# A Nanobody on the Met40 Helix of an Acyl Carrier Protein

## The two chains

The target is an acyl carrier protein from *Micromonospora chaiyaphumensis*, a member of a family of small helical proteins that carry acyl chains during biosynthesis. The binder is a nanobody of 125 residues, numbered here sequentially along the chain.

Target sequence: MMENIREQVRAFLARYIRDREVADDEDIFTAGHVNSLFVMQLVLFVEGELDCPVADEDLELENFSSVDAIVALVERRTAAVRG

Starting binder sequence: QVQLVESGGGVVQTGDSLMLSCTVSGHTFSNVFAGWFRQTPRKQREFVAAITSNGSITIYGNSVKGRFTVSRDNAKNMVYLRMNSLKPEDTAVYFCAVQPIRDTKEYYPPENEYWGQGTQVTVSS

Predicted complex (target, then binder):
């Protein structure tokens, strides 16, 4: 369910961003919470923990830049697989 | 303990190609994400490219997508950036970086980033 995915994304980010809460629409790279190389860790999280294969066209920094972006990516890919 | 040394920078003309190399020495190379960043005097450091430990997944910044290719040779502990169709806007100091891969099931994985000293690329019009 959408709520479960969003909670999982928030929990994953909390492992790395410990000193404050991150808003769901906050860009974690431009805000300086993590560097952009962290995007590769997010790809592994989405594929491995969320069981959501990431297509080549989805491999863009902006698709991993916030909780909202990651949830939208997972929704897109989950809908496509089921359809 | 981990050291990164970039090479291959220089002065080239618009439209030229250039290949940057990064030698990673010290501890384990096989379990790191690797990438390239660039810095200009008037802008914040910009993400250029990243690659997974086995090379299967690459991500590029929008300004270089289609022109630059990141690759790695784990046997040689090398990371590469092939830059084609260079533009004056690509002028920058280019940095290599690595970050250890964490098992996502760890409660508190450390954030360790290792950076090179940078190599200058200048693209003349």
């Amino acid at each position: 369910m959408m709520e479960n995915i969003r909670e999982q994304v928030r929990a994953f980010l909390a492992r790395y961003i410990r000193d404050r809460e991150v808003a769901d629409d906050e860009d974690i790279f431009t805000a300086g919470h993590v560097n952009s190389l962290f995007v590769m860790q997010l790809v592994l999280f989405v594929e491995g923990e969320l069981d959501c294969p990431v297509a080549d066209e989805d491999l863009e920094l902006e698709n991993f830049s916030s909780v909202d972006a990651i949830v939208a990516l997972v929704e897109r890919r989950t809908a496509a697989v089921r359809g | 303990q981990v050291q990164l040394v970039e090479s291959g920078g220089g002065v080239v003309q618009t439209g030229d190609s250039l290949m940057l190399s990064c030698t990673v020495s010290g501890h384990t190379f096989s379990n790191v994400f690797a990438g390239w960043f660039r810095q200009t005097p008037r802008k914040q450091r910009e993400f250029v490219a990243a690659i997974t430990s086995n090379g299967s997944i690459t991500i590029y910044g929008n300004s270089v997508k289609g022109r630059f290719t990141v690759s790695r040779d784990n046997a040689k502990n090398m990371v590469y950036l092939r830059m084609n169709s260079l533009k004056p806007e690509d002028t920058a100091v280019y940095f290599c970086a690595v970050q250890p891969i964490r098992d996502t099931k760890e409660y508190y994985p450390p954030e360790n980033e290792y950076w090179g000293q940078g190599t200058q690329v200048t693209v003349s019009s």

Structures and binding effects alike are computed in this document, not measured. A substitution is carried forward only when its mutant is predicted to bind better than the parent sequence, the best binder so far.

## The site

The nanobody sits over the target helix that holds Ser36 to Leu44 and reaches the neighboring stretch from Leu59 to Leu61. In CDR1, Phe33 rests on the target's Met40, Gln41 and Leu44. In CDR2, Ala50 and Thr52 touch Met40, Ile57 covers Met40, Val43 and Leu59, and Ile59 lies against Val39, Met40, Leu59 and Glu60. From the framework, Phe37 and Phe47 meet Ser36, Lys65 forms a salt bridge with Glu60, and Asn62 hydrogen-bonds to Glu62. CDR3 spans a wider area, from Asn35 and Leu37 to Gln41 and Arg15.

## CDR1 and CDR2 over Leu37 and Met40

The first mutant carries G35T. Gly35, in CDR1, has only slight contact with the target's Leu37. It seems that G35T, placed in the parent sequence, is highly unfavorable to predicted binding. The model gives no reliable pose, so no new contacts can be described. A likely reason is size: threonine adds a side chain where glycine has none.

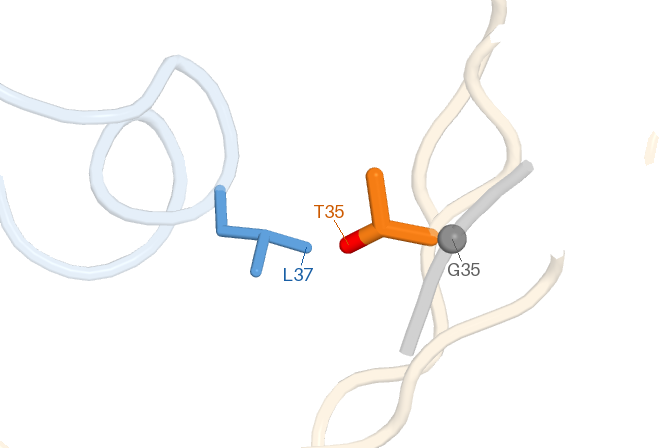
G35T in CDR1, beside the target's Leu37, with the old side chain in gray, the new one in orange and the target in blue. These views use one predicted model apiece and draw its polar contacts as dashes; the description keeps to bonds found in a majority of the models.

A50L enlarges a small CDR2 residue that lies against the target's Met40. It is predicted binding to the target that is assessed for this mutant, and it binds less strongly than the parent sequence. Again the pose is too uncertain to read. Leucine is bulkier than alanine, and the space above Met40 may not admit it.

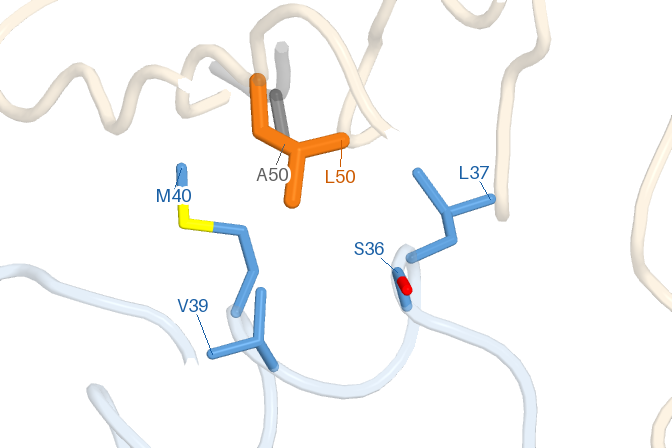
A50L in CDR2, shown with target residues Ser36, Leu37, Val39 and Met40.

The next mutant joins I59T + I101P. Ile59, in CDR2, covers the target's Val39, Met40, Leu59 and Glu60, while Ile101, in CDR3, only grazes Gln41. With both substitutions in place, predicted binding is much weaker than for the parent sequence. No trustworthy pose emerges. Threonine offers less nonpolar surface than isoleucine, which may matter here, but the pair does not show which substitution does the harm.

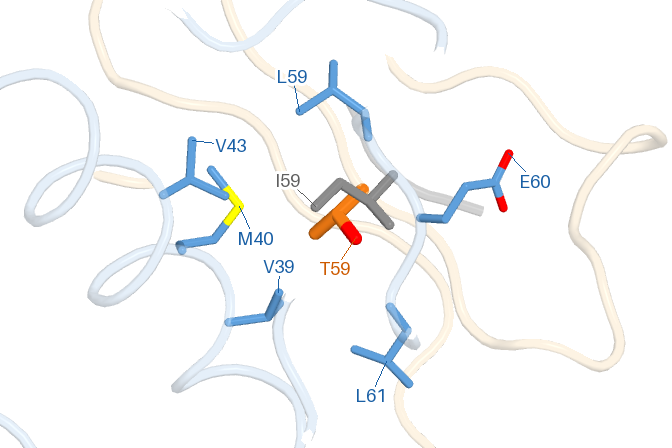
I59T in CDR2, among target residues Val39, Met40, Val43, Leu59, Glu60 and Leu61.

F33Y + T104L alters CDR1 and CDR3 together. Phe33 rests on the target's Met40, Gln41 and Leu44. Thr104 packs against Phe12, hydrogen-bonds to Glu49 and, through its backbone, to Arg15. For this mutant, predicted affinity is decreased relative to the parent sequence. The pose is not dependable. Leucine cannot replace threonine's side-chain hydrogen bonding, one possible cause, though the tyrosine could equally contribute.

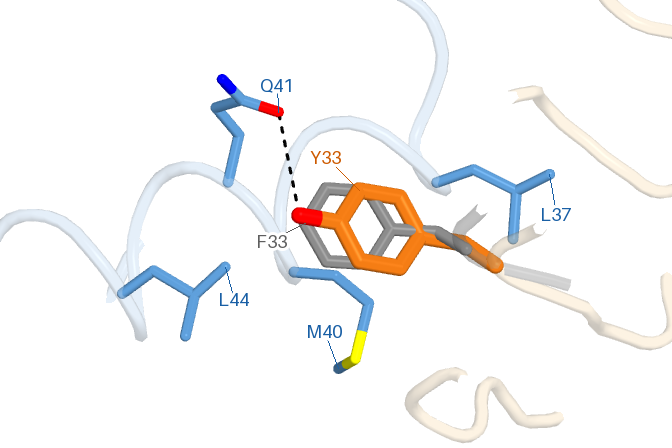
F33Y in CDR1, facing target residues Leu37, Met40, Gln41 and Leu44.

## CDR3 from Gln41 to Arg15

R102Y replaces a CDR3 arginine whose backbone hydrogen-bonds to the target's Gln41. Predicted binding after R102Y is about the same, and the parent sequence stands. The backbone bond survives, and Tyr102 also packs on Tyr16 and Gln41. Since the original bond does not depend on the side chain, tolerance here is plausible; the added aromatic contact brings no predicted gain.

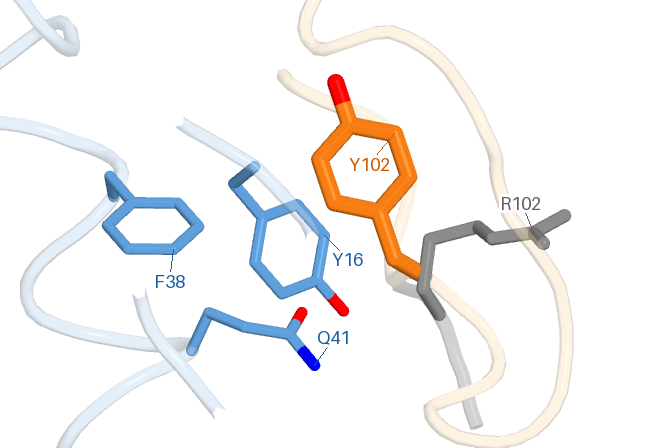
R102Y in CDR3, with target residues Tyr16, Phe38 and Gln41.

V32I + F33D returns to CDR1. Val32 has no steady contact with the target, whereas Phe33 covers Met40, Gln41 and Leu44. Given this pair, the model would expect binding that is essentially unaltered. Asp33 still touches Met40 and gains a hydrogen bond to Gln41, while Arg102 loses its backbone bond to that same residue. The new polar contact may offset the lost nonpolar surface.

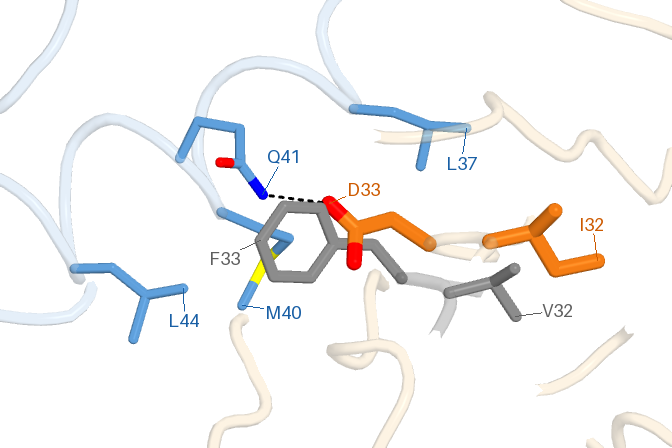
F33D and V32I in CDR1, near target residues Leu37, Met40, Gln41 and Leu44.

T104R + Y108V changes two CDR3 positions. Thr104 has the contacts with the target's Phe12, Arg15 and Glu49 described above, and Tyr108 lies loosely near Arg15 and Arg18. It seems that the pair is inconsequential for predicted binding. Arg104 keeps only a faint contact with Arg15, perhaps because like charges repel. Val108 packs on Tyr16 and forms a backbone-to-backbone hydrogen bond with Arg15, while Asn62 loses its bond to Glu62. These gains and losses appear to balance.

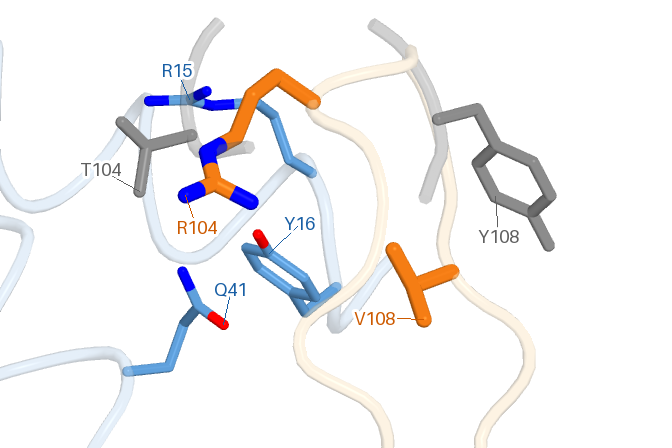
T104R and Y108V in CDR3, with the old binder laid onto the new pose, near target residues Arg15, Tyr16 and Gln41.

## Position 59 and its surroundings

F33N + I59Q puts an amide at both positions. The parent's Phe33 rests on the target's Met40, Gln41 and Leu44, and its Ile59 on Val39, Met40, Leu59 and Glu60. It is predicted binding that is assessed, and this mutant binds far less strongly than the parent sequence. No confident placement is available. Two nonpolar side chains give way to polar ones, a likely cost on so greasy a surface, but their shares cannot be separated.

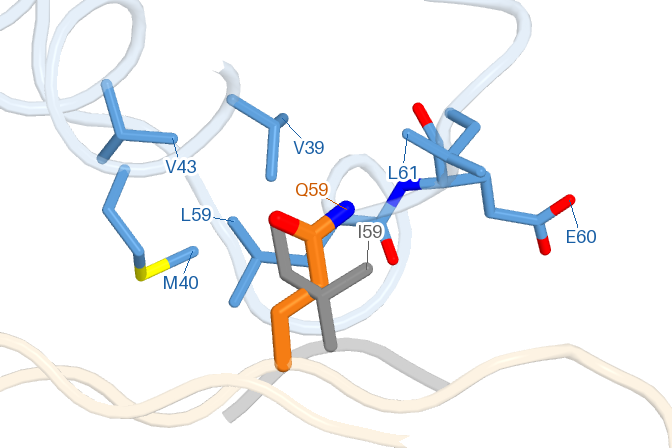
I59Q in CDR2, among target residues Val39, Met40, Val43, Leu59, Glu60 and Leu61.

I59Y tests the same CDR2 position alone, where isoleucine covers the target's Val39, Met40, Leu59 and Glu60. With I59Y in place, predicted binding is much weaker than for the parent sequence. The modelled pose is unreliable. Tyrosine is larger than isoleucine and carries a polar hydroxyl, and either feature could suit this nonpolar contact poorly.

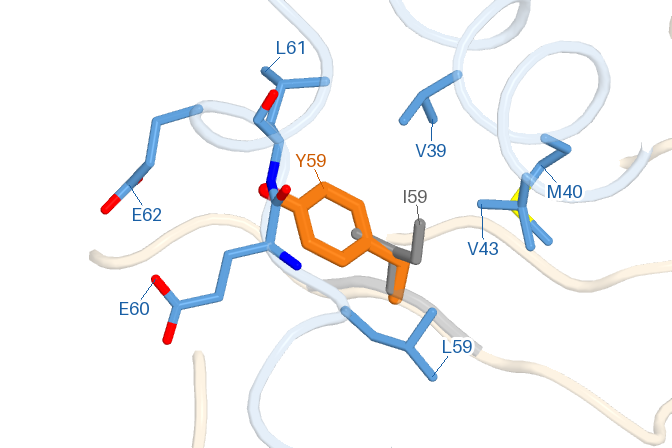
I59Y in CDR2, laid onto the earlier design's pose, with target residues Val39, Met40, Val43, Leu59, Glu60, Leu61 and Glu62.

I59M + E106F pairs the same isoleucine with Glu106, a CDR3 residue only just in reach of the target's Arg15. Predicted affinity is matched to that of the parent sequence. Met59 leaves Met40 but packs on Val39, Leu59, Glu60, Leu61 and Phe64; Phe106 remains at the margin near Arg15. Methionine is also nonpolar, which may be why the exchange is tolerated.

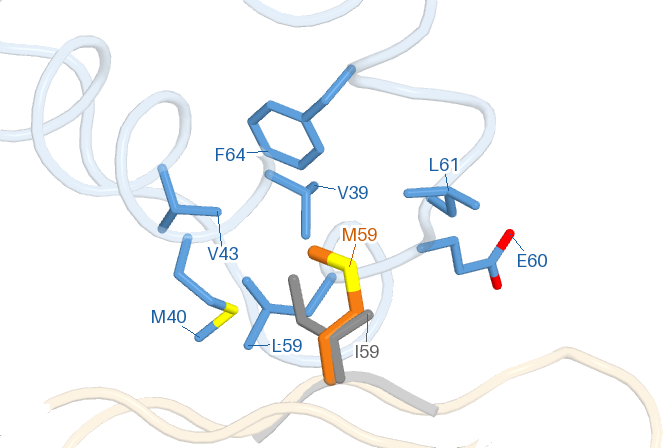
I59M in CDR2, with target residues Val39, Met40, Val43, Leu59, Glu60, Leu61 and Phe64.

F33P returns to the CDR1 phenylalanine above the target's Met40, Gln41 and Leu44. Predicted binding after F33P is weaker. The model yields no pose worth interpreting. Proline loses the aromatic ring and restricts the backbone, so either change may disturb the loop.

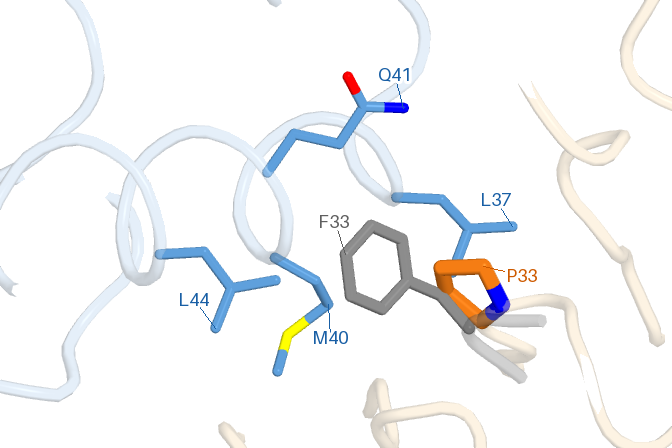
F33P in CDR1, facing target residues Leu37, Met40, Gln41 and Leu44.

K105P affects a CDR3 lysine that makes only marginal contact with the target's Arg15 and Glu49. Given K105P, the model would expect binding that is about unaltered. Pro105 stays at the edge of Arg15, and neighboring Thr104 loses its backbone hydrogen bond to Arg15. With so little contact at the outset, lysine probably contributes little here.

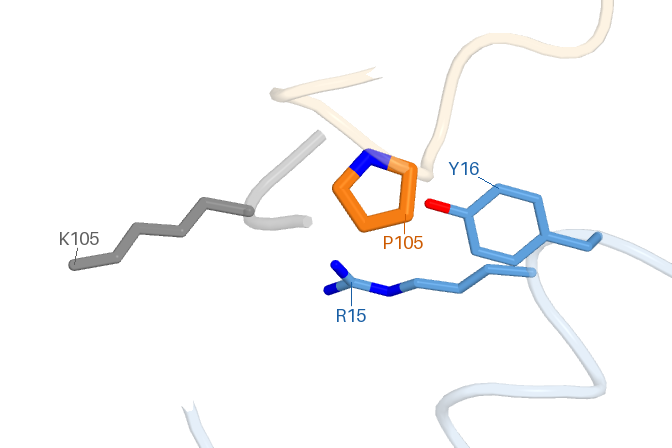
K105P in CDR3, with the old binder laid onto the new pose, near target residues Arg15 and Tyr16.

## CDR2 between Val43 and Leu59

I57R + E113L joins CDR2 and CDR3. Ile57 packs on the target's Met40, Val43 and Leu59; Glu113 packs on and hydrogen-bonds to Asn35. It seems that this pair, placed in the parent sequence, is favorable to predicted binding, and both substitutions are carried forward. Arg57 forms salt bridges with Glu47 and Asp56, hydrogen-bonds to the backbone of Val54 and still packs on Leu59. Leu113 packs on Asn35 and Leu37, and Tyr107 gains a hydrogen bond to Arg18. The opposite charges around position 57 offer a plausible reason, but the two substitutions are not separated.

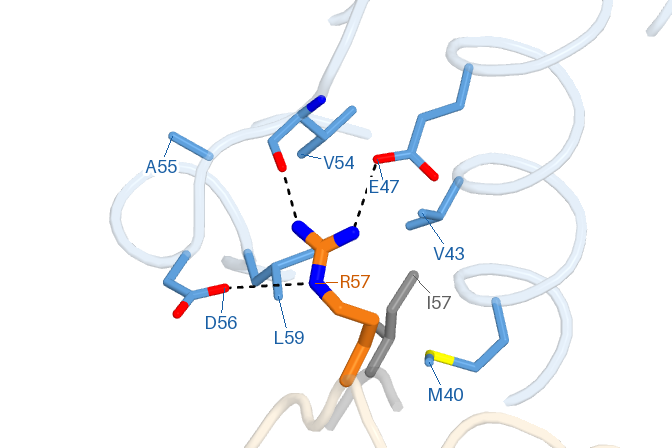
I57R in CDR2, among target residues Met40, Val43, Glu47, Val54, Ala55, Asp56 and Leu59.

F33N is now made alone in this new parent, where Phe33 packs on the target's Leu37, Met40, Gln41 and Leu44. It is predicted binding that is assessed, and the mutant binds more strongly than the parent sequence, so Asn33 is kept. Asn33 itself touches only Met40. Elsewhere, Thr52 reaches Leu44, Arg57 packs on Val43, and the Gln99 side chain hydrogen-bonds to the backbone of Phe38. The smaller side chain may let its neighbors settle closer.

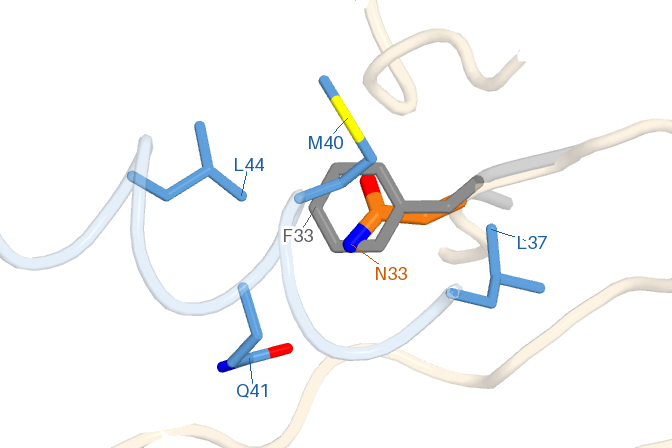
F33N in CDR1, with target residues Leu37, Met40, Gln41 and Leu44.

I51R + I59L changes two CDR2 isoleucines. Ile51 skims the target's Met40, and Ile59 now covers Val39, Met40, Leu59, Glu60 and Phe64. With both in place, predicted binding is weaker than for the parent sequence. Arg51 still only skims Met40, and Leu59 loses Phe64. Arg57 adds packing on Glu47, but Arg102 drops its backbone bond to Gln41. The lost contacts may contribute, though neither substitution can be singled out.

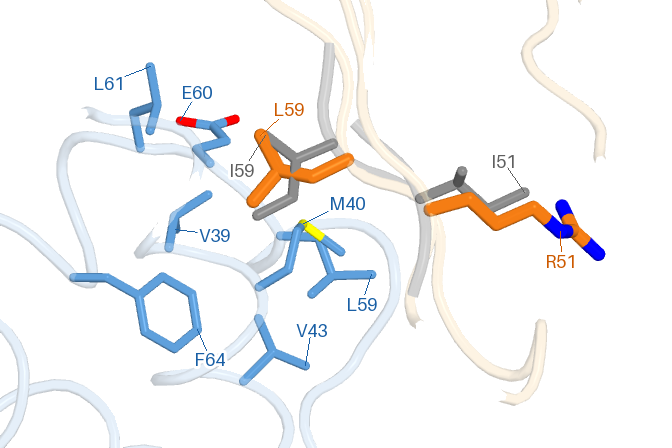
I59L and I51R in CDR2, near target residues Val39, Met40, Val43, Leu59, Glu60, Leu61 and Phe64.

R57K + T104Y examines the new arginine, with its salt bridges to the target's Glu47 and Asp56, bond to the Val54 backbone and packing on Val43 and Leu59. Thr104 now has only faint contact with Arg15. Predicted affinity is matched to that of the parent sequence. Lys57 keeps everything but the salt bridge with Asp56, and Tyr104 stays peripheral. Retaining the positive charge probably preserves most of the attraction.

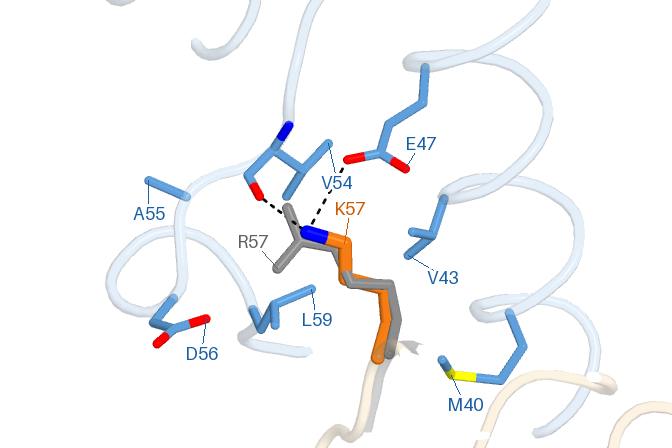
R57K in CDR2, among target residues Met40, Val43, Glu47, Val54, Ala55, Asp56 and Leu59.

I51Y + Y108E links CDR2 and CDR3. Ile51 skims the target's Met40, and Tyr108 lies near Arg15. Predicted binding after this pair is much weaker. Glu108 gains a backbone-to-backbone hydrogen bond with Arg15, and some packing appears elsewhere, but Gln99 loses its bond to Phe38, Arg102 its bond to Gln41, and Ile101 its packing on Leu44. Those losses fit the decline, though the contacts do not reveal which substitution causes them.

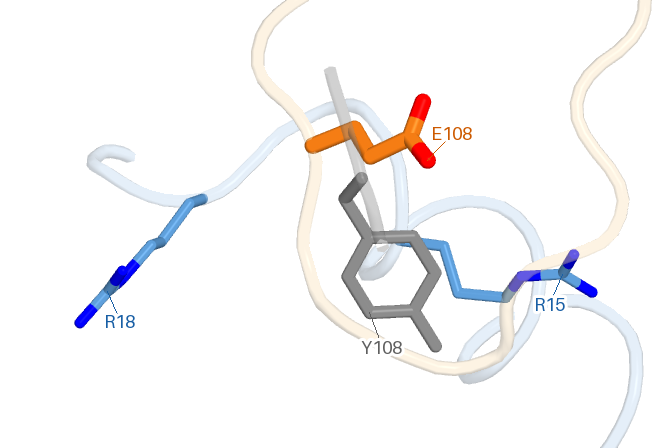
Y108E in CDR3, with target residues Arg15 and Arg18.

N33L + R57S replaces both an asparagine resting on the target's Met40 and the arginine bound to Glu47, Asp56 and the Val54 backbone. Given this pair, the model would expect binding that is greatly diminished. Leu33 packs on Met40 and Gln41, but Ser57 retains only faint contacts and no salt bridge. Loss of the positive charge is a likely contributor, while the share of Leu33 remains unknown.

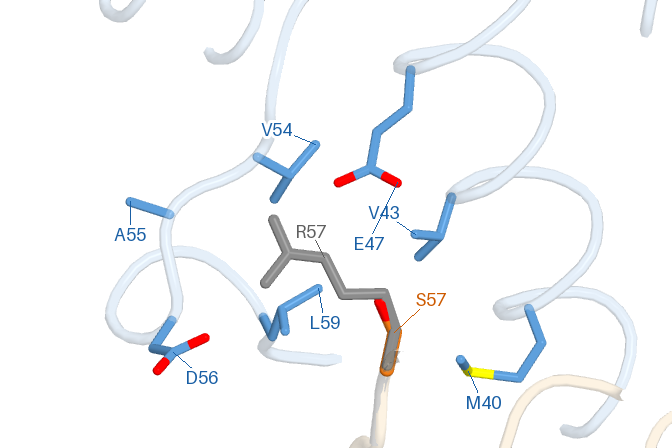
R57S in CDR2, among target residues Met40, Val43, Glu47, Val54, Ala55, Asp56 and Leu59.

G35I places a branched, nonpolar side chain at the CDR1 glycine that lightly touches the target's Leu37. It seems that G35I is highly unfavorable to predicted binding, and the parent sequence is retained. There is no reliable pose to examine. Added bulk at a position occupied by glycine is again the simplest inference.

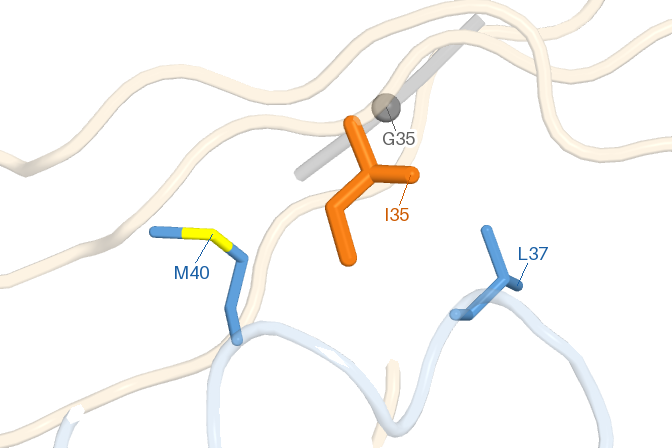
G35I in CDR1, beside target residues Leu37 and Met40.

## The assembled interface

The best design overall is the parent carrying I57R + E113L + F33N. Its predicted binding is far stronger than that of the starting binder, and its modelled interface is held with moderate confidence.

Final binder sequence: QVQLVESGGGVVQTGDSLMLSCTVSGHTFSNVNAGWFRQTPRKQREFVAAITSNGSRTIYGNSVKGRFTVSRDNAKNMVYLRMNSLKPEDTAVYFCAVQPIRDTKEYYPPENLYWGQGTQVTVSS

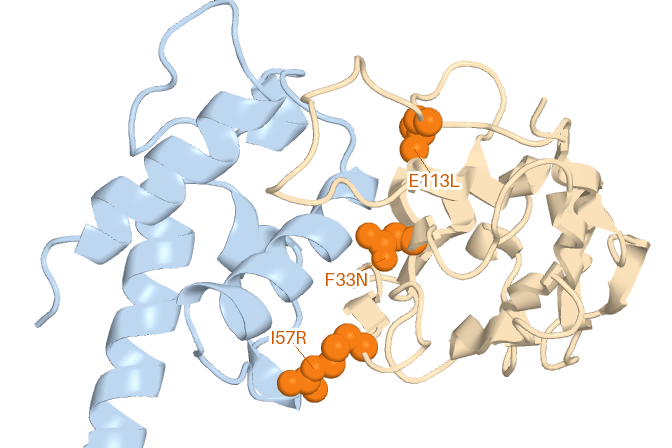
The whole final complex, with the target in pale blue, the binder in pale orange and the side chains that differ from the start as orange spheres.

## What this target wants from a binder

The predictions favor a compact, nonpolar center over the target's Met40, with positive charge at its acidic edge. Position 35 should stay glycine: threonine and isoleucine, each tested alone, both bring large predicted losses. Alanine is preferred to leucine at position 50.

Position 59 calls for a nonpolar, non-aromatic side chain, and isoleucine is the safest choice. Tyrosine alone is strongly disfavored; threonine and glutamine fare badly in pairs. Methionine holds level and leucine does not, but both come with partners.

At position 57, the predictions favor a long, positively charged side chain facing Glu47 and Asp56. Arginine arrives with Leu113, lysine holds level alongside T104Y, and serine accompanies a large loss alongside N33L, so the evidence is consistent but not isolated. Position 33 favors asparagine once Arg57 and Leu113 are present; proline is best avoided.

The CDR3 tip near Arg15 appears more permissive, since R102Y and K105P each leave predicted binding about unchanged. Glutamate at position 108 deserves caution, as its only test, with I51Y, ends in a large loss. Lys65, paired with Glu60, and the framework phenylalanines at 37 and 47 persist in the final interface, but their importance remains untested.